Side-chain swaps in a nanobody against an AAA family ATPase from Mailhella massiliensis

Target ATPase sequence: MKNLIFINGPMGVGKTSVCTELLPLISPAAFLDGDWCWTMSPFVVNAETRAMVLDNIAHVLNGFLRCSAYRSVLFCWVMQYRSIVDDVLARLAMDGVNFTLITLTASPEVLETRIMADVARRVRSPGVLTRSLERLPLYAGMESVKIDTGALTAGEVARSIAAMIKK

Starting nanobody, numbered sequentially along the chain: EVQLVESGGGVVQPGGSLRLSCAASGSISSVLAMAWYRQAPGKQRELVALILRGGSANSADSVKGRFTISRVNAKDTVYLQMNSLRPEDTALYYCYMVARRRGKGLEYWGQGTLVTVSS

Backbone model:
Amino acid sequence: MKNLIFINGPMGVGKTSVCTELLPLISPAAFLDGDWCWTMSPFVVNAETRAMVLDNIAHVLNGFLRCSAYRSVLFCWVMQYRSIVDDVLARLAMDGVNFTLITLTASPEVLETRIMADVARRVRSPGVLTRSLERLPLYAGMESVKIDTGALTAGEVARSIAAMIKK
Amino acid sequence: EVQLVESGGGVVQPGGSLRLSCAASGSISSVLAMAWYRQAPGKQRELVALILRGGSANSADSVKGRFTISRVNAKDTVYLQMNSLRPEDTALYYCYMVARRRGKGLEYWGQGTLVTVSS
């Protein structure tokens, strides 16, 4: 039985940091960040590129799921709608796979602090803050395991997830 | 501190309609999004509908076509029109708003209004 873990949450919540800390704790495991599948120049978003990216994500995740070297497959992406989660899952070979969706949450104040630090370091545009904040309601109501990151380090969040998976 | 106050809940028969409203106890500037959630006994809280500052609105698939979120542009007031109600819509309904004020992200939750759909 393999474990497939999706980590979603608003931009700036720390999904990639948590996954980086989690990966060695659930070894042997493979990890994909969905944003890695959007590394292009120029950056073009339309129906064709969205379909391509979903296909590429599914291809990579299926490679990890079929490979006998890994017991756990970790995927993080914004996934603000359950339909996005379902679209990815519908493309995966799920026979013998235990699936868990974990939503990382933070208060608007914590998110603003994190995003504005990134903006000050020029790794995010200022417009990301408004988009992240206005999408917060989408995560709070999602049927998932919620983990509030406001009072926890990435390592603490990762250890909590690892303990949950070992059950 | 500003609080959200819901009203319009009650008992209704299947197929009936209710209109929930939510108002702030004071002024909330720069509201980015307004939402309705519901929580049935023993279940996780779920998003019912969301409306953005620009007017873009969506309802959850479970209520799509039956529930409509709307807002009054001149007020920090949000409504949920609930039509064709079913027993499975029975829940405590919560109002939520997220805003940004003076460089600080803020969220507001209501205490909830009960909707019971039964014969």

All structures and binding effects here were computed, not measured.

The first variant was K104H, in CDR3. The lysine lay against the target's E109 and formed a salt bridge with it, while its backbone hydrogen-bonded to E112. The swap was predicted to reduce affinity greatly. The histidine variant found no reliable binding position, perhaps because a shorter, mostly neutral side chain could not maintain the bridge.

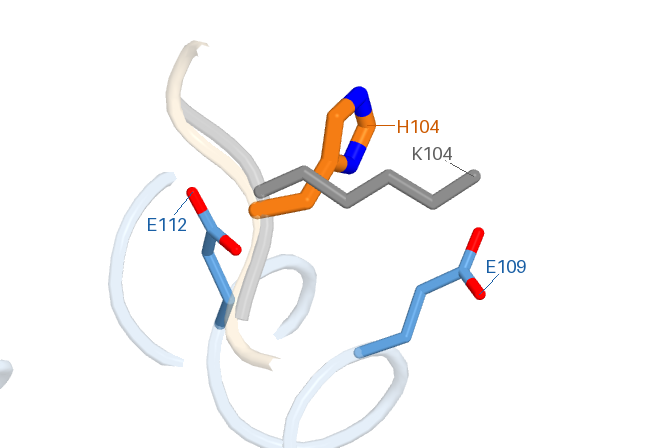
K104H beside target E109 and E112, with the old side chain gray, the new one orange and target residues blue. These views use one predicted model apiece and draw its polar contacts as dashes; the discussion ignores those that don't recur across predictions.

R100S+G105A changed the same loop. R100 touched the target's L129 and made a salt bridge with E112, which also accepted a backbone hydrogen bond from G105. The pair sharply weakened predicted binding. No dependable complex emerged; losing the arginine's charge was a plausible cause, though the alanine's share could not be separated.

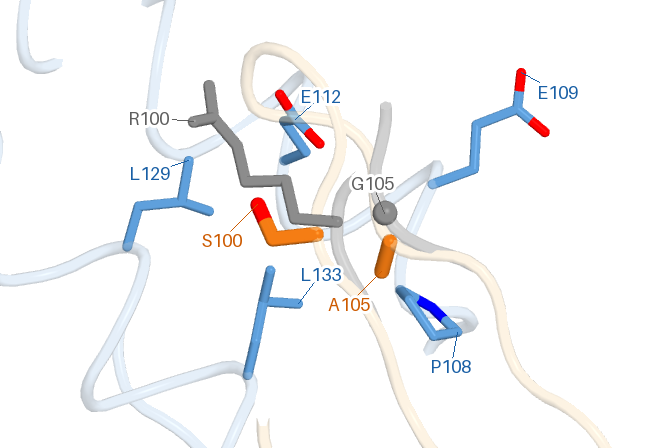
R100S+G105A laid onto the parent's pose, near target P108, E109, E112 and L129.

In Y96W+V98A+L106M, also in CDR3, the tyrosine had rested on the target's P137 and the valine on P108, which the leucine only grazed. Modelled binding suffered badly. The placement became uncertain, and either crowding by tryptophan or a gap left by alanine could have contributed.

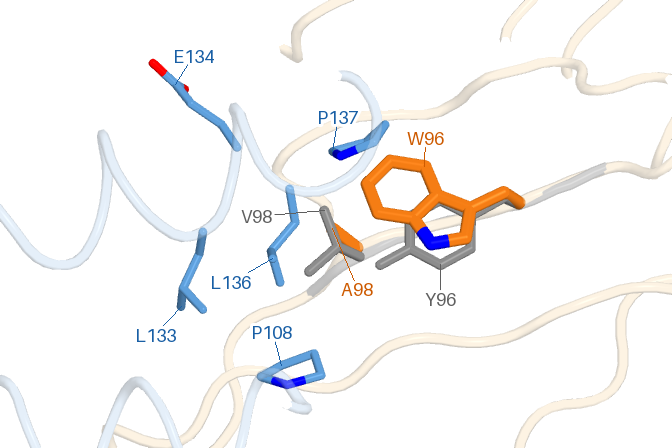
Y96W and V98A laid onto the parent's pose, near target P108, L133 and P137.

G103L replaced a CDR3 glycine that just brushed the target's E112. Per the model, it probably lowered affinity a great deal. The nanobody no longer docked convincingly. So faint a contact could not explain that, but the loop may have needed backbone angles that glycine adopts most easily.

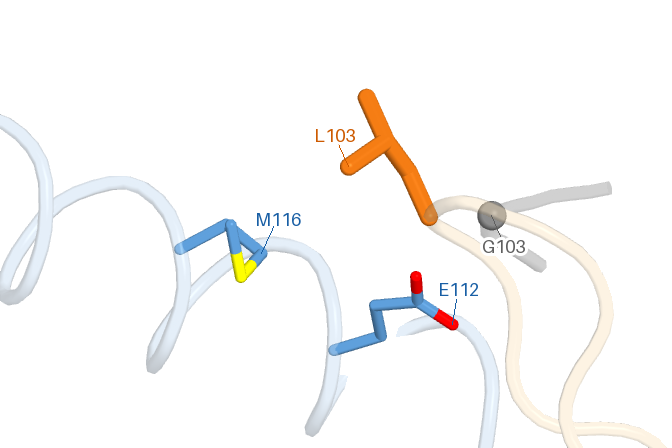
G103L laid onto the parent's pose, beside target E112 and M116.

K104L+G105A altered the lysine paired with the target's E109 and the glycine bonded to E112. This was an affinity-reducing change in the prediction. Again no binding position was well defined. Leucine offers hydrocarbon without charge, which fitted a need for the salt bridge, although the alanine confounded the comparison.

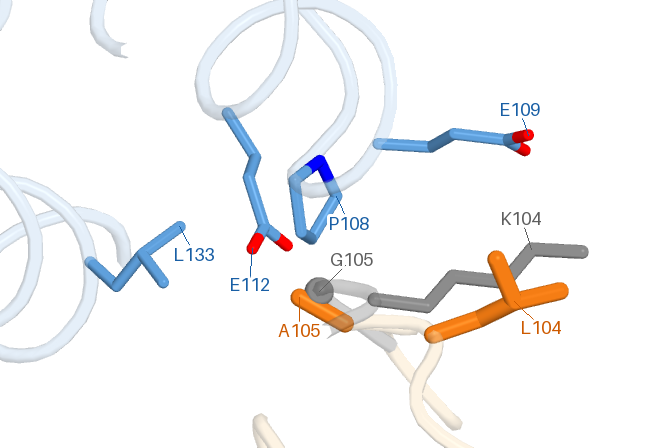
K104L+G105A near target P108, E109 and E112.

L50K+G103S combined a swap in CDR2, where the leucine sat against the target's P137 and L138, with another at the glycine near E112. It weakened computed binding severely. The complex was unresolved, possibly from pressing a charge onto a nonpolar patch, restricting CDR3, or both.

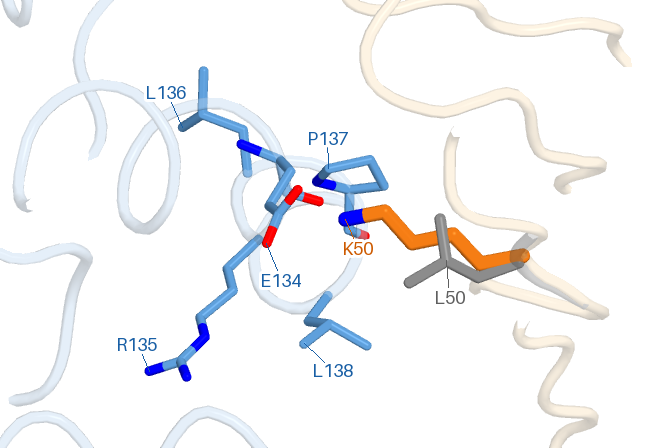
L50K laid onto the parent's pose, near target E134, P137 and L138.

L32I+R100Y+G105N involved the CDR1 leucine touching the target's L133, along with the arginine and glycine holding E112. Predicted binding fell steeply. No trustworthy arrangement was found. Tyrosine cannot form arginine's salt bridge, but the other swaps may have mattered too.

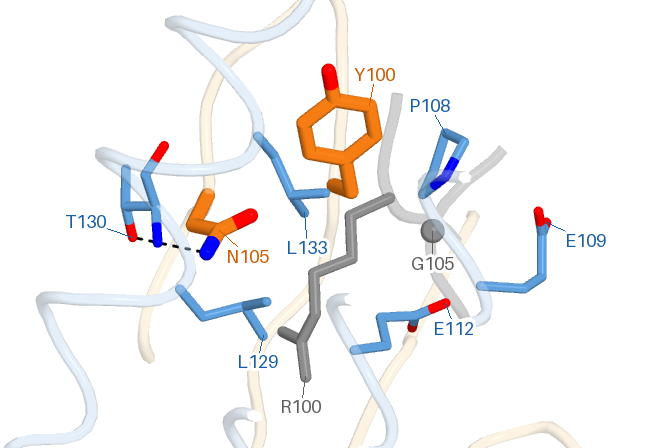
R100Y and G105N near target E109, E112, L129 and L133.

R100Y+G105V+L106F again changed those partners of the target's E112, plus the leucine skimming P108. According to the model, affinity probably dropped a long way. The docking was again indeterminate. Every variant lacking R100 had also changed G105, so the case for arginine remained circumstantial.

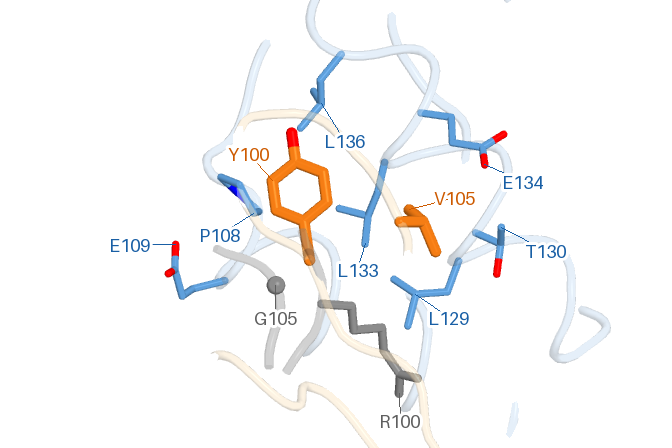
R100Y and G105V near target P108, E109, L129 and L133.

N58Q lengthened a CDR2 asparagine that scarcely reached the target's Y81. It was predicted to enhance affinity, and the variant became the parent. Glutamine lay against Y81 and hydrogen-bonded to it, while the binder's L47 lost contact with P137. The extra methylene presumably brought the amide within range.

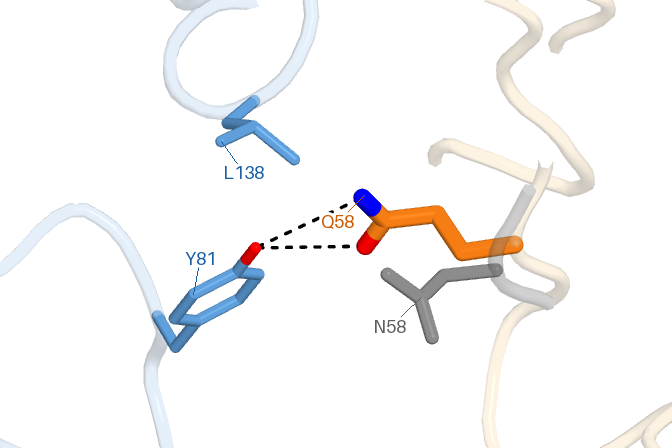
N58Q with target Y81 and L138.

L32Y put an aromatic ring in place of the leucine on the target's L133. It greatly weakened modelled binding. With no settled complex to inspect, the cause was unclear, though the ring may have been hard to accommodate in this parent.

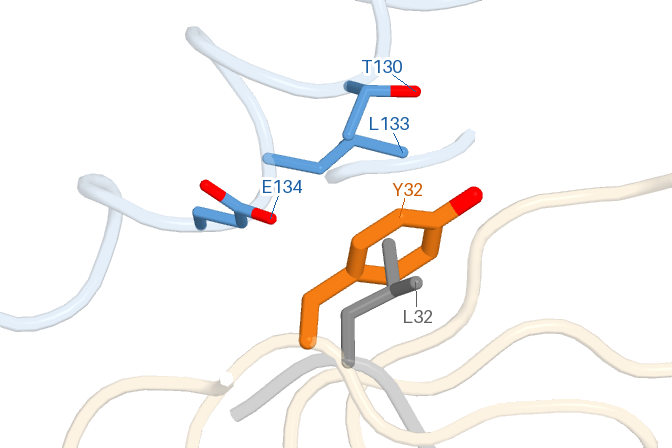
L32Y beside target T130, L133 and E134.

L32Y+G105P+L106V added CDR3 changes to that same swap. L32 touched the target's L133, the G105 backbone hydrogen-bonded to E112 and the backbone of E109, and L106 grazed P108. Binding suffered heavily in the prediction. The variant could not be placed reliably, but since L32Y alone had done likewise, this said little about proline or valine.

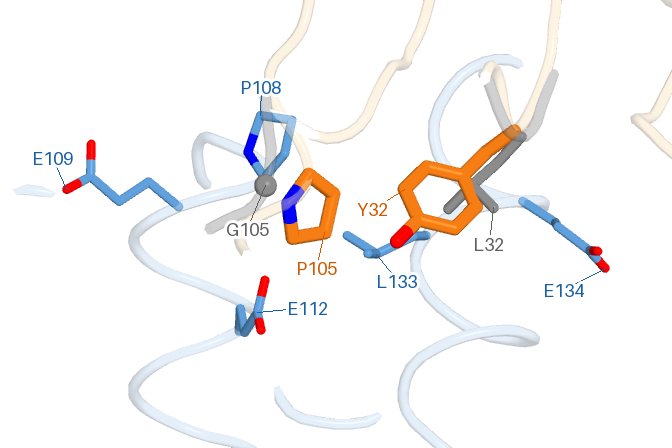
L32Y and G105P laid onto the parent's pose, near target P108, E112, L133 and E134.

G105P+L106M changed the same glycine by the target's E109 and E112 and the same leucine by P108. Per the model, it probably boosted affinity, and it became the parent. Proline, lacking a backbone NH, gave up the hydrogen bonds and nestled against the target's P108, E112 and L133. Methionine still only skimmed P108, while the binder's V98 left P108 and R100 left L129. The proline ring may have stiffened the loop and filled space against the helices, though neither swap was tested alone.

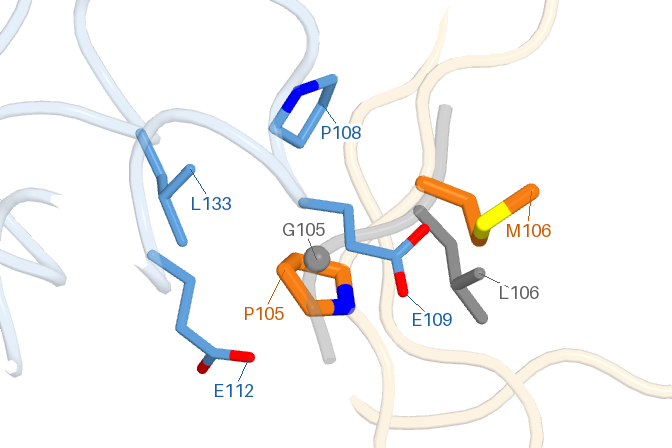
G105P+L106M near target P108, E109, E112 and L133.

L32Y was then tried on this parent, where the leucine still touched the target's L133. It reduced predicted affinity. This time the complex was defined: tyrosine spread over the target's T130, L133 and E134, and the binder's A33 gained contact with P137. These added contacts did not explain the loss.

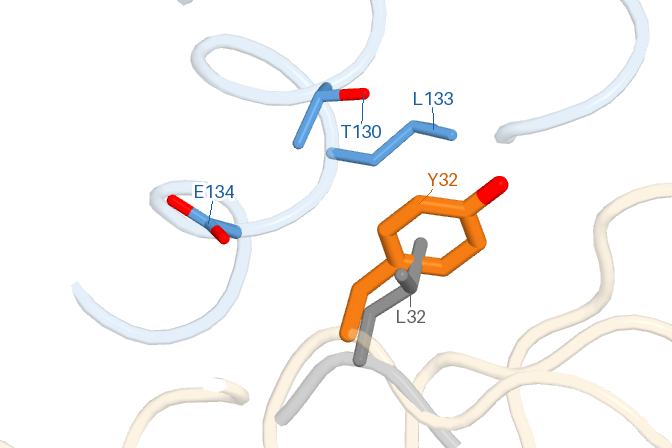
L32Y with target T130, L133 and E134.

L50V shortened the leucine lying on the target's P137 and L138. It had essentially no effect on computed binding and was not kept. Valine retained P137 but lost L138, while the binder's A33 picked up E134 and P137. A smaller hydrophobic residue seemed tolerable, perhaps because those contacts compensated.

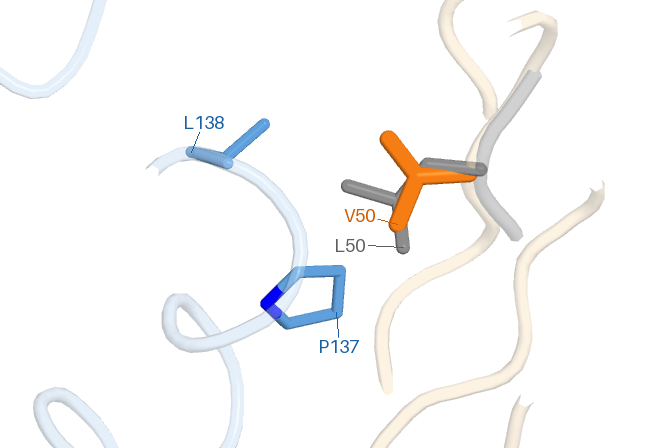
L50V beside target P137 and L138.

L32Y+L52T+Q58N replaced the CDR1 leucine on the target's L133, the CDR2 leucine on E134 and the glutamine bonded to Y81. Predicted binding improved, making this the parent. Tyrosine again covered the target's T130, L133 and E134, threonine stayed on E134, and the restored asparagine made no lasting contact. The binder's A33 gained E134 and P137, A35 gained P137, and P105 lost L133. Since L32Y alone had hurt, the accompanying swaps evidently mattered. The smaller, polar threonine may have suited the glutamate and made room for the ring, but it was never isolated.

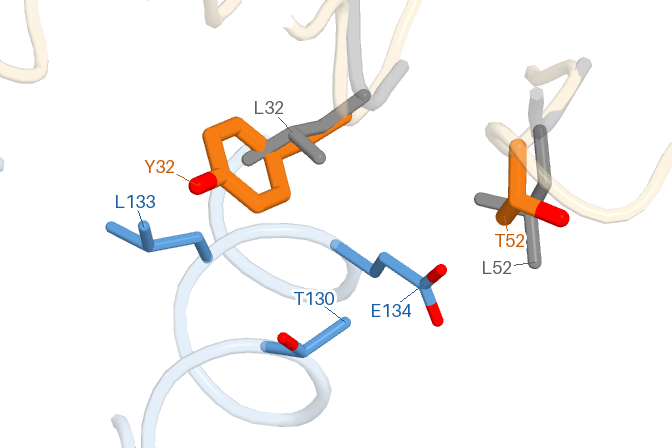
L32Y and L52T with target T130, L133 and E134.

A33V+R101Y enlarged the CDR1 alanine touching the target's E134 and P137 and replaced a CDR3 arginine with no persistent partner. The model suggested that affinity was about unchanged, so the parent stayed. Valine kept the alanine's contacts and tyrosine found none; the binder's V98 regained P108 while Y32 lost E134. The small shifts may simply have offset one another.

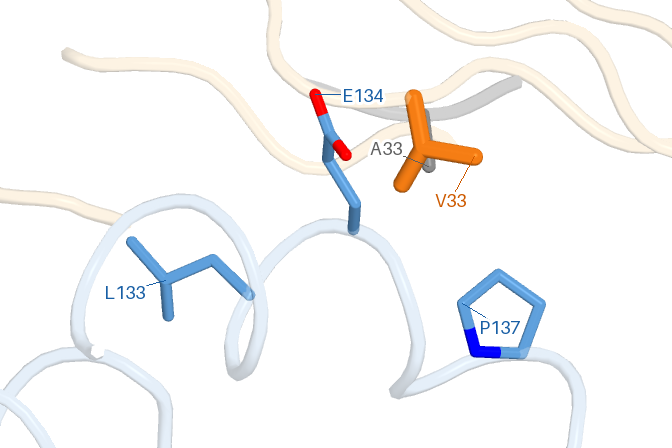
A33V near target L133, E134 and P137.

The best design overall carried L32Y+L52T+G105P+L106M, with position 58 back at asparagine. It had a confidently modelled interface and was predicted to bind far better than the start.

Final nanobody: EVQLVESGGGVVQPGGSLRLSCAASGSISSVYAMAWYRQAPGKQRELVALITRGGSANSADSVKGRFTISRVNAKDTVYLQMNSLRPEDTALYYCYMVARRRGKPMEYWGQGTLVTVSS

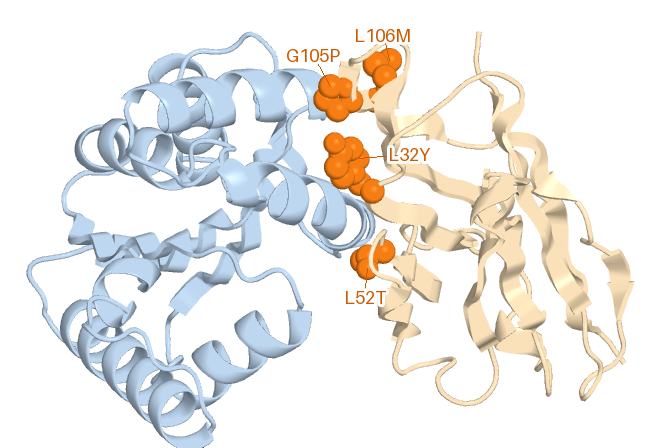
The final complex, with the target pale blue, the binder pale orange and side chains differing from the start as orange spheres.

For this target, the predictions favored positive charges in CDR3 facing a helical acidic patch: binder K104 paired with target E109, and R100 with E112. Every variant removing either fared worse, though only K104 was changed alone. They also favored keeping glycine at binder position 103. At 105, proline against the target's P108, E109 and E112 worked alongside M106, whereas alanine, asparagine and valine appeared only in losing combinations.

The other anchor was the target's largely nonpolar surface around P137 and L138, covered by the binder's A33, A35, Y37, L47, L50 and Y96, with Y37 hydrogen-bonding to the P137 backbone and V98 on nearby L133 and L136. The predictions favored hydrophobic side chains here and tolerated valine at 33 and 50. Lysine at 50 and the Y96W and V98A swaps are worth avoiding, though each was tried only in combination. Tyrosine at binder position 32, spanning the target's T130, L133 and E134, was favored only in company with T52 and N58. Glutamine at 58 helped by reaching the target's Y81, but the best predicted design did without it.